# A helical minibinder against a Pseudoalteromonas DUF4198 protein

The starting design is a 71-residue minibinder that lays two helices across the strands and a neighbouring loop of its target, a DUF4198 domain-containing protein from Pseudoalteromonas.

Target: MFNWSDTKQAIYLHGTYLLTHPETGERWESKQQAQLWYMEYQAQEQAREEELEQRTTPELKAVTLQAIDGALKVPSNFESLDAIKVTVAEGQNVTLTGLLDIADESFLVPVLRDDGRRVYFPIEVQNGQFSATFNFPTSGRFEVSQALLNEEFAQPRFRATSITFYVIRQAQTAA

Starting design: SEDDFSPEERELYEERLFLFRRLQRAYRIYREQGGDEFPDFYRRLFQQLYREIVRVNFLLFLAFLRRYLAQ

Computed backbone of the complex, before any changes:
Amino acid sequence: MFNWSDTKQAIYLHGTYLLTHPETGERWESKQQAQLWYMEYQAQEQAREEELEQRTTPELKAVTLQAIDGALKVPSNFESLDAIKVTVAEGQNVTLTGLLDIADESFLVPVLRDDGRRVYFPIEVQNGQFSATFNFPTSGRFEVSQALLNEEFAQPRFRATSITFYVIRQAQTAA
Amino acid sequence: SEDDFSPEERELYEERLFLFRRLQRAYRIYREQGGDEFPDFYRRLFQQLYREIVRVNFLLFLAFLRRYLAQ
Repeated sequence: MFNWSDTKQAIYLHGTYLLTHPETGERWESKQQAQLWYMEYQAQEQAREEELEQRTTPELKAVTLQAIDGALKVPSNFESLDAIKVTVAEGQNVTLTGLLDIADESFLVPVLRDDGRRVYFPIEVQNGQFSATFNFPTSGRFEVSQALLNEEFAQPRFRATSITFYVIRQAQTAA
Repeated sequence: SEDDFSPEERELYEERLFLFRRLQRAYRIYREQGGDEFPDFYRRLFQQLYREIVRVNFLLFLAFLRRYLAQ
């Protein structure tokens, strides 16, 4: 998008003001001259990005959930679901394990709360297998999605089924 | 100046900023969310992020040096 400042007589580009024409080194002669340059620049940048993507676009790695331990309720046959709904107890560990064919790595999993805030939990990948443990101190609805999981990386890395955690309060400890 | 970055320099600069923000967020989460319950995880995470920041910073330095020597 062409973003021009009349006050500065400059293009706003990449978080700064471009006061001069890159090829001449001189101040812009007019907004129209700047806009023509920007249109050509934008076309060149699109072509470069498309060429780079053709050579370097990685395939998304599948996160394949195999087990959910410690939940109060887990849907049967969750491997075939478009979205997985899990009921968990407030303050109880729930461990998710499965396959993720990447090199060994530790990273944080963002989970979205009802109020729009993010809560983070550790995940570890070893020998193509992941393990993530969740513990929710408050009741409510928490969600992790493919888009949310990929926010932790500069480029999308993973394909994953969305998981919703319904966290309920258990009033009494079994004795 | 950032305005004069080559495409390579710009990519490395942006990657360094992103990694630094990941590190800062990870440290904040460590402090705020009981990270001392997961000491080995956070040690590995911080070591991982630190190594990547050092690598990217060195590559950025080399890119600057190449441009300087070409002038």

On the binder's first helix, F18, R22 and R25 meet the target loop at E152 to A154, while R25 and I29 reach target Y120. On the second, F41, Y42 and L45 gather around target L108, flanked by polar contacts from binder R44 and Q48.

All structures and effects on binding here are computational predictions, not measurements. Each design is compared with the parent, the best design so far, and every edit is in the binder.

## The face against the target's strands

The first design carries F41->Y and Y42->F. In the parent, F41 lies against target S106, F107, L108, P122 and E124, and Y42 touches target L108. Predicted binding is far weaker, and no reliable bound arrangement emerges. A hydroxyl may fit poorly in the close surroundings of position 41, though its removal from 42 could also matter.

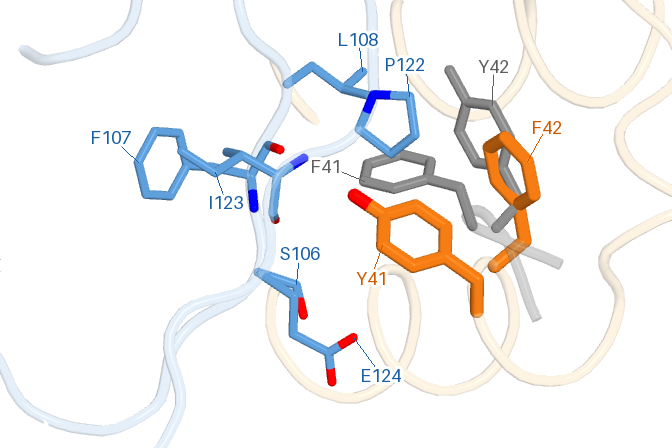
F41->Y and Y42->F near target F107, L108, P122 and E124, with old side chains in gray, new ones in orange and target residues in blue. Throughout, dashed lines are the polar contacts of just the one model drawn; some don't hold up in repeat predictions, and the text doesn't count them.

Next come D3->N, F18->L and R44->L. D3 has no steady partner, F18 rests on target E152, F153 and A154, and R44 forms a salt bridge with target E124. The design scores below the parent. In a shifted pose, L18 reaches only target A154, L44 grazes target S106, and binder F38 and Y42 lose their packing. Reduced loop coverage and the missing charge pair are both plausible costs.

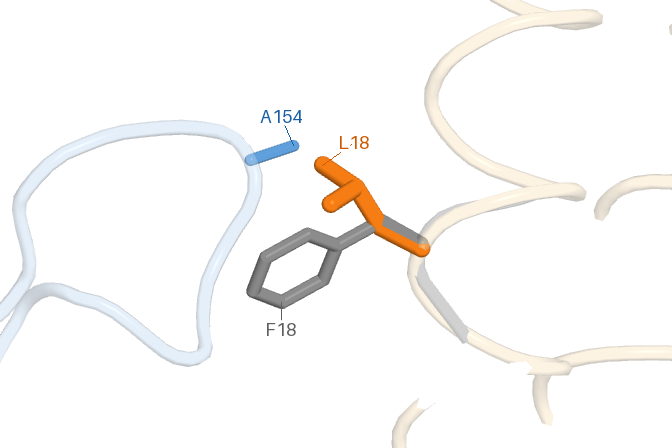
F18->L beside target A154, with the old binder laid onto the new pose.

Y42->E and Q48->A replace a ring on target L108 and an amide that touches target E105 and hydrogen-bonds to the backbone of target S106. The modelled interaction gets far weaker, leaving the binder's placement uncertain. Glutamate probably makes a poor neighbour for leucine, and alanine has no side-chain group for the hydrogen bond.

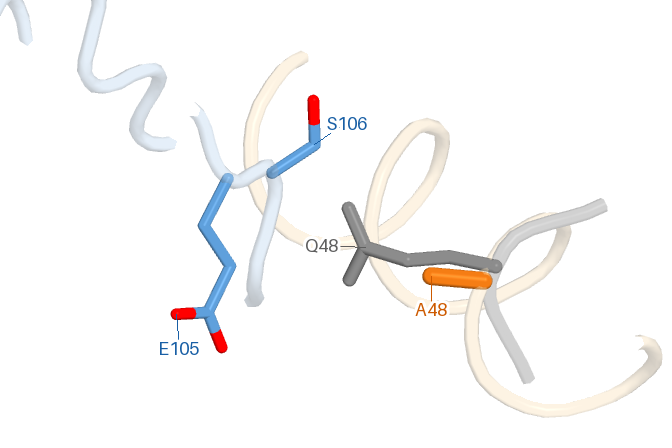
Q48->A near target E105 and S106, with the variant laid onto the parent's pose.

Another design combines D3->K, at a position without steady contact, with I29->V and F41->L. I29 touches target L108 and Y120, while F41 spans the strands. Predicted binding is weaker. The binder shifts, V29 keeps only target Y120, and L41 only target P122. The smaller side chains seem to cover this surface less well, despite a new salt bridge from binder R22 to target E105.

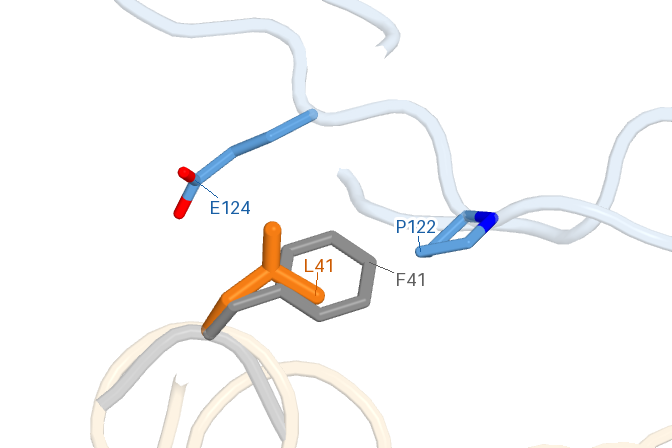
F41->L near target P122 and E124, with the old binder laid onto the new pose.

A26->M enlarges a residue that just brushes target L108, and R44->D reverses the charge paired with target E124. This design scores far below the parent and has no dependable pose. Aspartate may repel the glutamate, methionine may crowd the interface, or both.

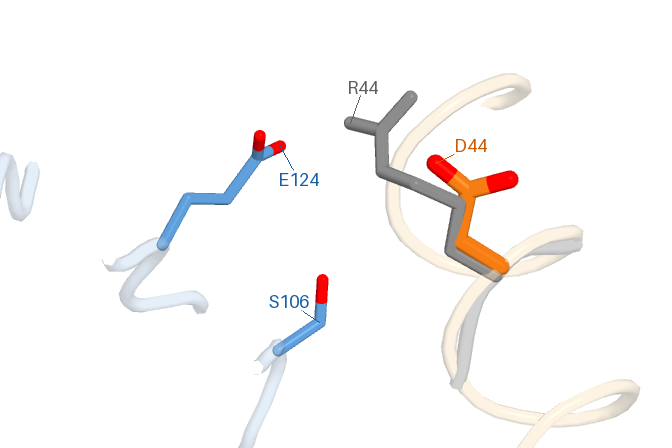
R44->D near target S106 and E124, with the variant laid onto the parent's pose.

F38->K and L45->K alter the residues lying on target P122 and L108, respectively. The modelled interaction becomes much weaker, and the binder cannot be placed with confidence. A likely reason is the cost of removing water from charged groups against a nonpolar surface.

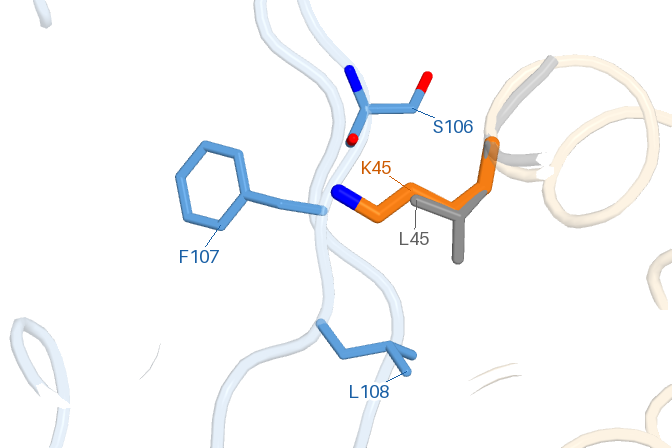
L45->K near target S106, F107 and L108, with the variant laid onto the parent's pose.

## In and around the second helix

F46->I and N57->S change two residues with no steady hold on the target. The design scores above the parent, and both edits are carried forward. Neither new residue makes a lasting contact, but the pose shifts. Binder R22 pairs with target E105 and binder R25 hydrogen-bonds to target Y120, while I29 leaves target L108 and Q33 loses its bond to the backbone of target Y120. The effect is presumably indirect, perhaps through how the helices settle together.

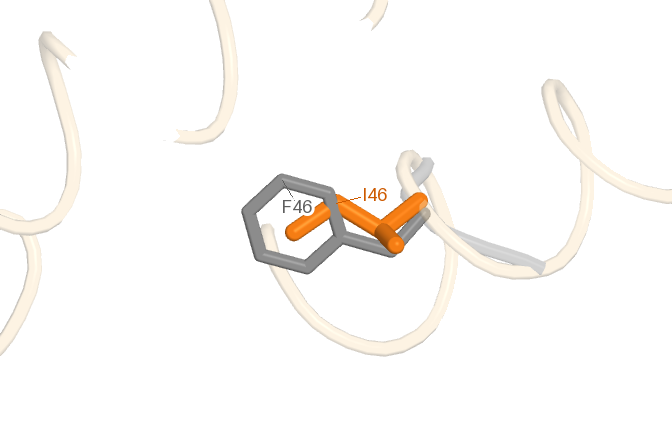
F46->I, with no target residue close enough to be drawn.

On this new parent come R22->A, F41->Q and R44->L. R22 bridges to target E105 and leans on target E152 and F153, F41 covers the strands, and R44 pairs with target E124. Predicted binding is far weaker, with no trustworthy pose. Losing an aromatic ring and both charge pairs probably removes too much, though their shares cannot be separated.

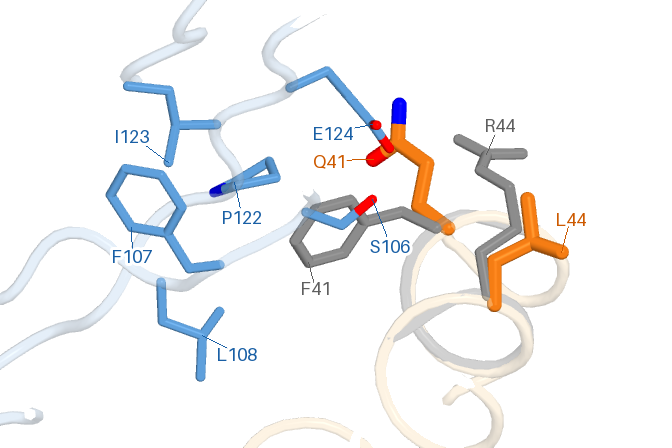
F41->Q and R44->L near target S106, L108, P122 and E124, with the variant laid onto the parent's pose.

## Beside the target's loop

F18->Y and R44->Q edit the ring now resting on target F153 and A154 and the partner of target E124. The modelled interaction is about unchanged, and the parent stays. Y18 keeps those loop contacts and adds target E152, while Q44 hydrogen-bonds to target S106. The salt bridge thus appears replaceable by another polar contact, at least alongside tyrosine at 18.

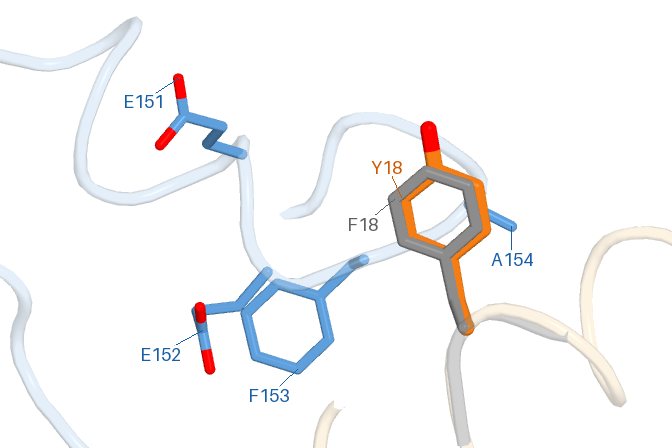
F18->Y near target E151 to A154, with the old binder laid onto the new pose.

E14->R changes a residue that skims target A154 and Q155, and F18->R replaces the ring on the same loop. The design scores below the parent. R14 finds no steady partner, while R18 still touches target F153 and A154. Contacts alone do not explain the drop, but arginine may suit these nonpolar neighbours less well than a ring does.

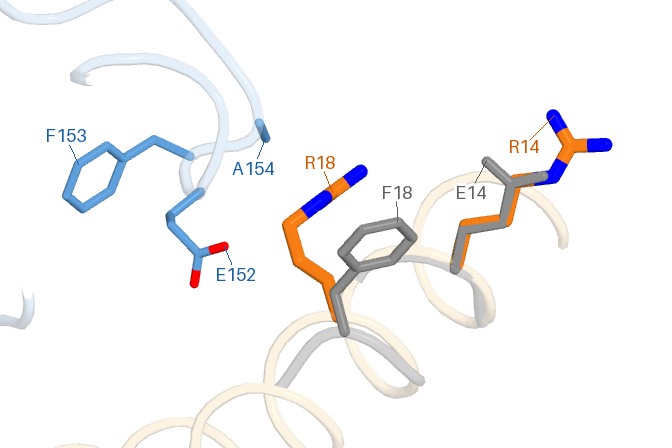
F18->R and E14->R near target E152, F153 and A154, with the old binder laid onto the new pose.

## Along the first helix and the binder's loops

P7->K, E11->V and E37->Q all fall at positions lacking steady target contacts. Predicted binding is stronger, and this design becomes the parent. K7 and V11 now lie on L52 in a target helix, V11 also reaches target T56, and Q37 only grazes target N93 and N135. Binder E8 joins in on target L52, and binder E15 forms a salt bridge with target R55, although the binder's own R55 also nears that positive charge. The added patch probably explains the gain, with valine offering a nonpolar surface to leucine.

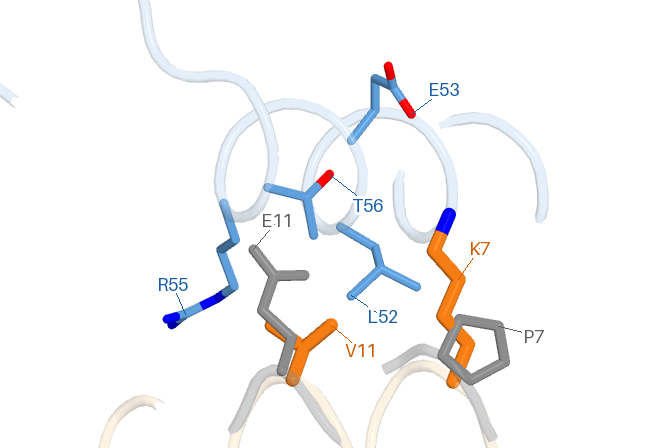
E11->V and P7->K near target L52, R55 and T56, with the old binder laid onto the new pose.

E8->W, V11->D and E15->W replace residues that together engage target L52, R55 and T56. The design scores far below the parent. The pose shifts, none of the new side chains holds a contact, and binder K7 leaves target L52. Aspartate against leucine, the lost salt bridge and the bulk of tryptophan could each help to undo the patch.

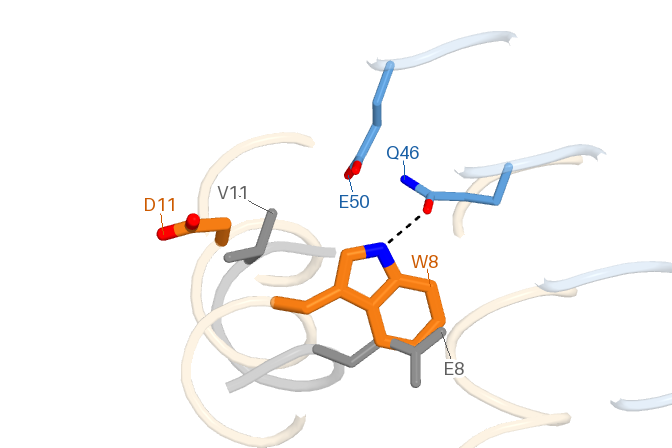
E8->W and V11->D with target Q46 and E50, the old binder laid onto the new pose.

The next edits are I29->L, D40->E and R55->D. I29 touches target Y120, D40 has no steady partner, and binder R55 sits near target R55. The modelled interaction gets stronger, so all three are kept. L29 reaches both target L108 and Y120, while E40 and D55 make no lasting contact. Binder L12 settles on target R55, and F18 regains target E152. Better nonpolar fit and relief of charge repulsion may both contribute.

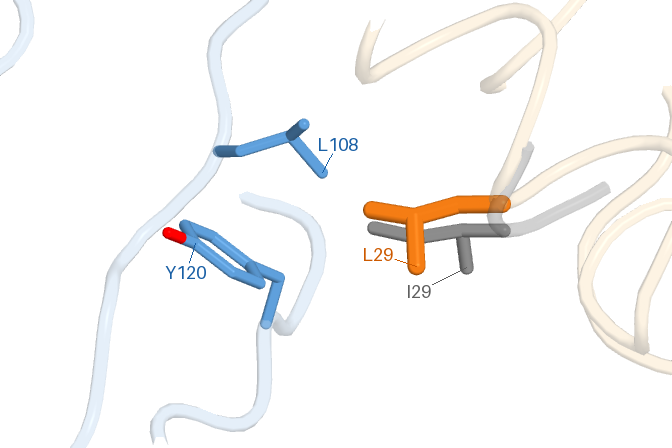
I29->L beside target L108 and Y120.

D4->G and R21->K alter residues that do not steadily engage the target. The design scores about level with the parent and is not carried forward. Neither replacement gains a partner, which may explain the lack of change, although binder V11 loses a contact with target R55.

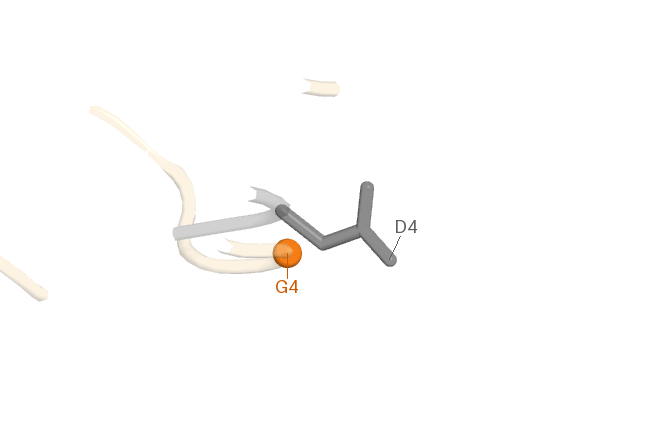
D4->G, with no target residue near enough to be drawn.

E15->I, F18->L and F38->Q span the interface. E15 pairs with target R55, F18 covers target E152 to A154, and F38 rests on target P122 and T133. Predicted binding is weaker. I15 still touches target R55 but cannot form the salt bridge, L18 loses target E152, and Q38 loses target T133. Binder V11 also slips off target L52 and R55. New packing, including binder L59 on target R48 and E51, apparently does not compensate.

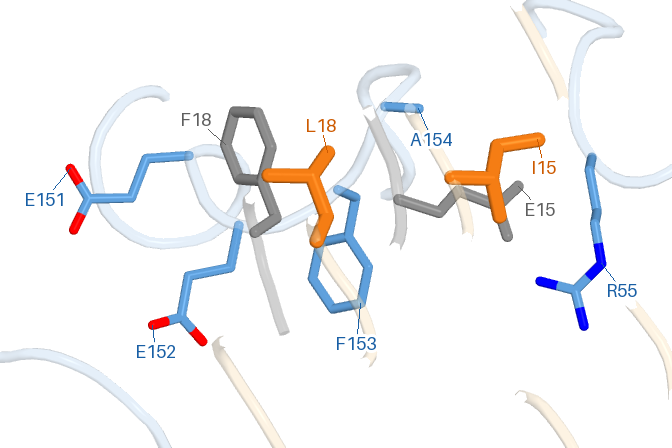
F18->L and E15->I near target R55 and E151 to A154.

## The whole interface

The best design carries P7->K, E11->V, I29->L, E37->Q, D40->E, F46->I, R55->D and N57->S. It scores far above the start, and its interface is predicted with confidence.

Final design: SEDDFSKEERVLYEERLFLFRRLQRAYRLYREQGGDQFPEFYRRLIQQLYREIVDVSFLLFLAFLRRYLAQ

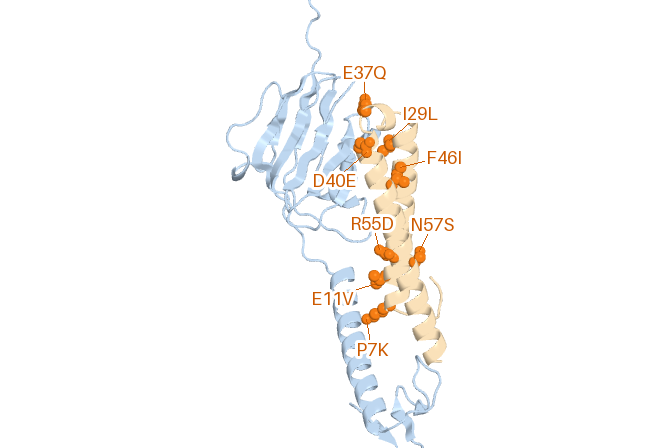
The final complex, with the target in pale blue, the binder in pale orange and side chains that differ from the start as orange spheres.

The predictions favor a binder that covers three areas, although edits always came in groups and individual roles remain inferences. On the strands, target L108, Y120 and P122 suit sizeable nonpolar or aromatic partners, here binder L29, F38, F41, Y42 and L45, bordered by polar contacts from R25, Q48 and arginine or possibly glutamine at 44. The target loop suits an aromatic ring at binder position 18, with R22 alongside. The target helix suits a nonpolar residue at binder position 11, packing from positions 7, 8 and 12, and an acid at 15 to pair with target R55.

The predictions disfavor charges on the nonpolar patches, smaller side chains at binder positions 18 and 41, and like charges facing target E124 or R55.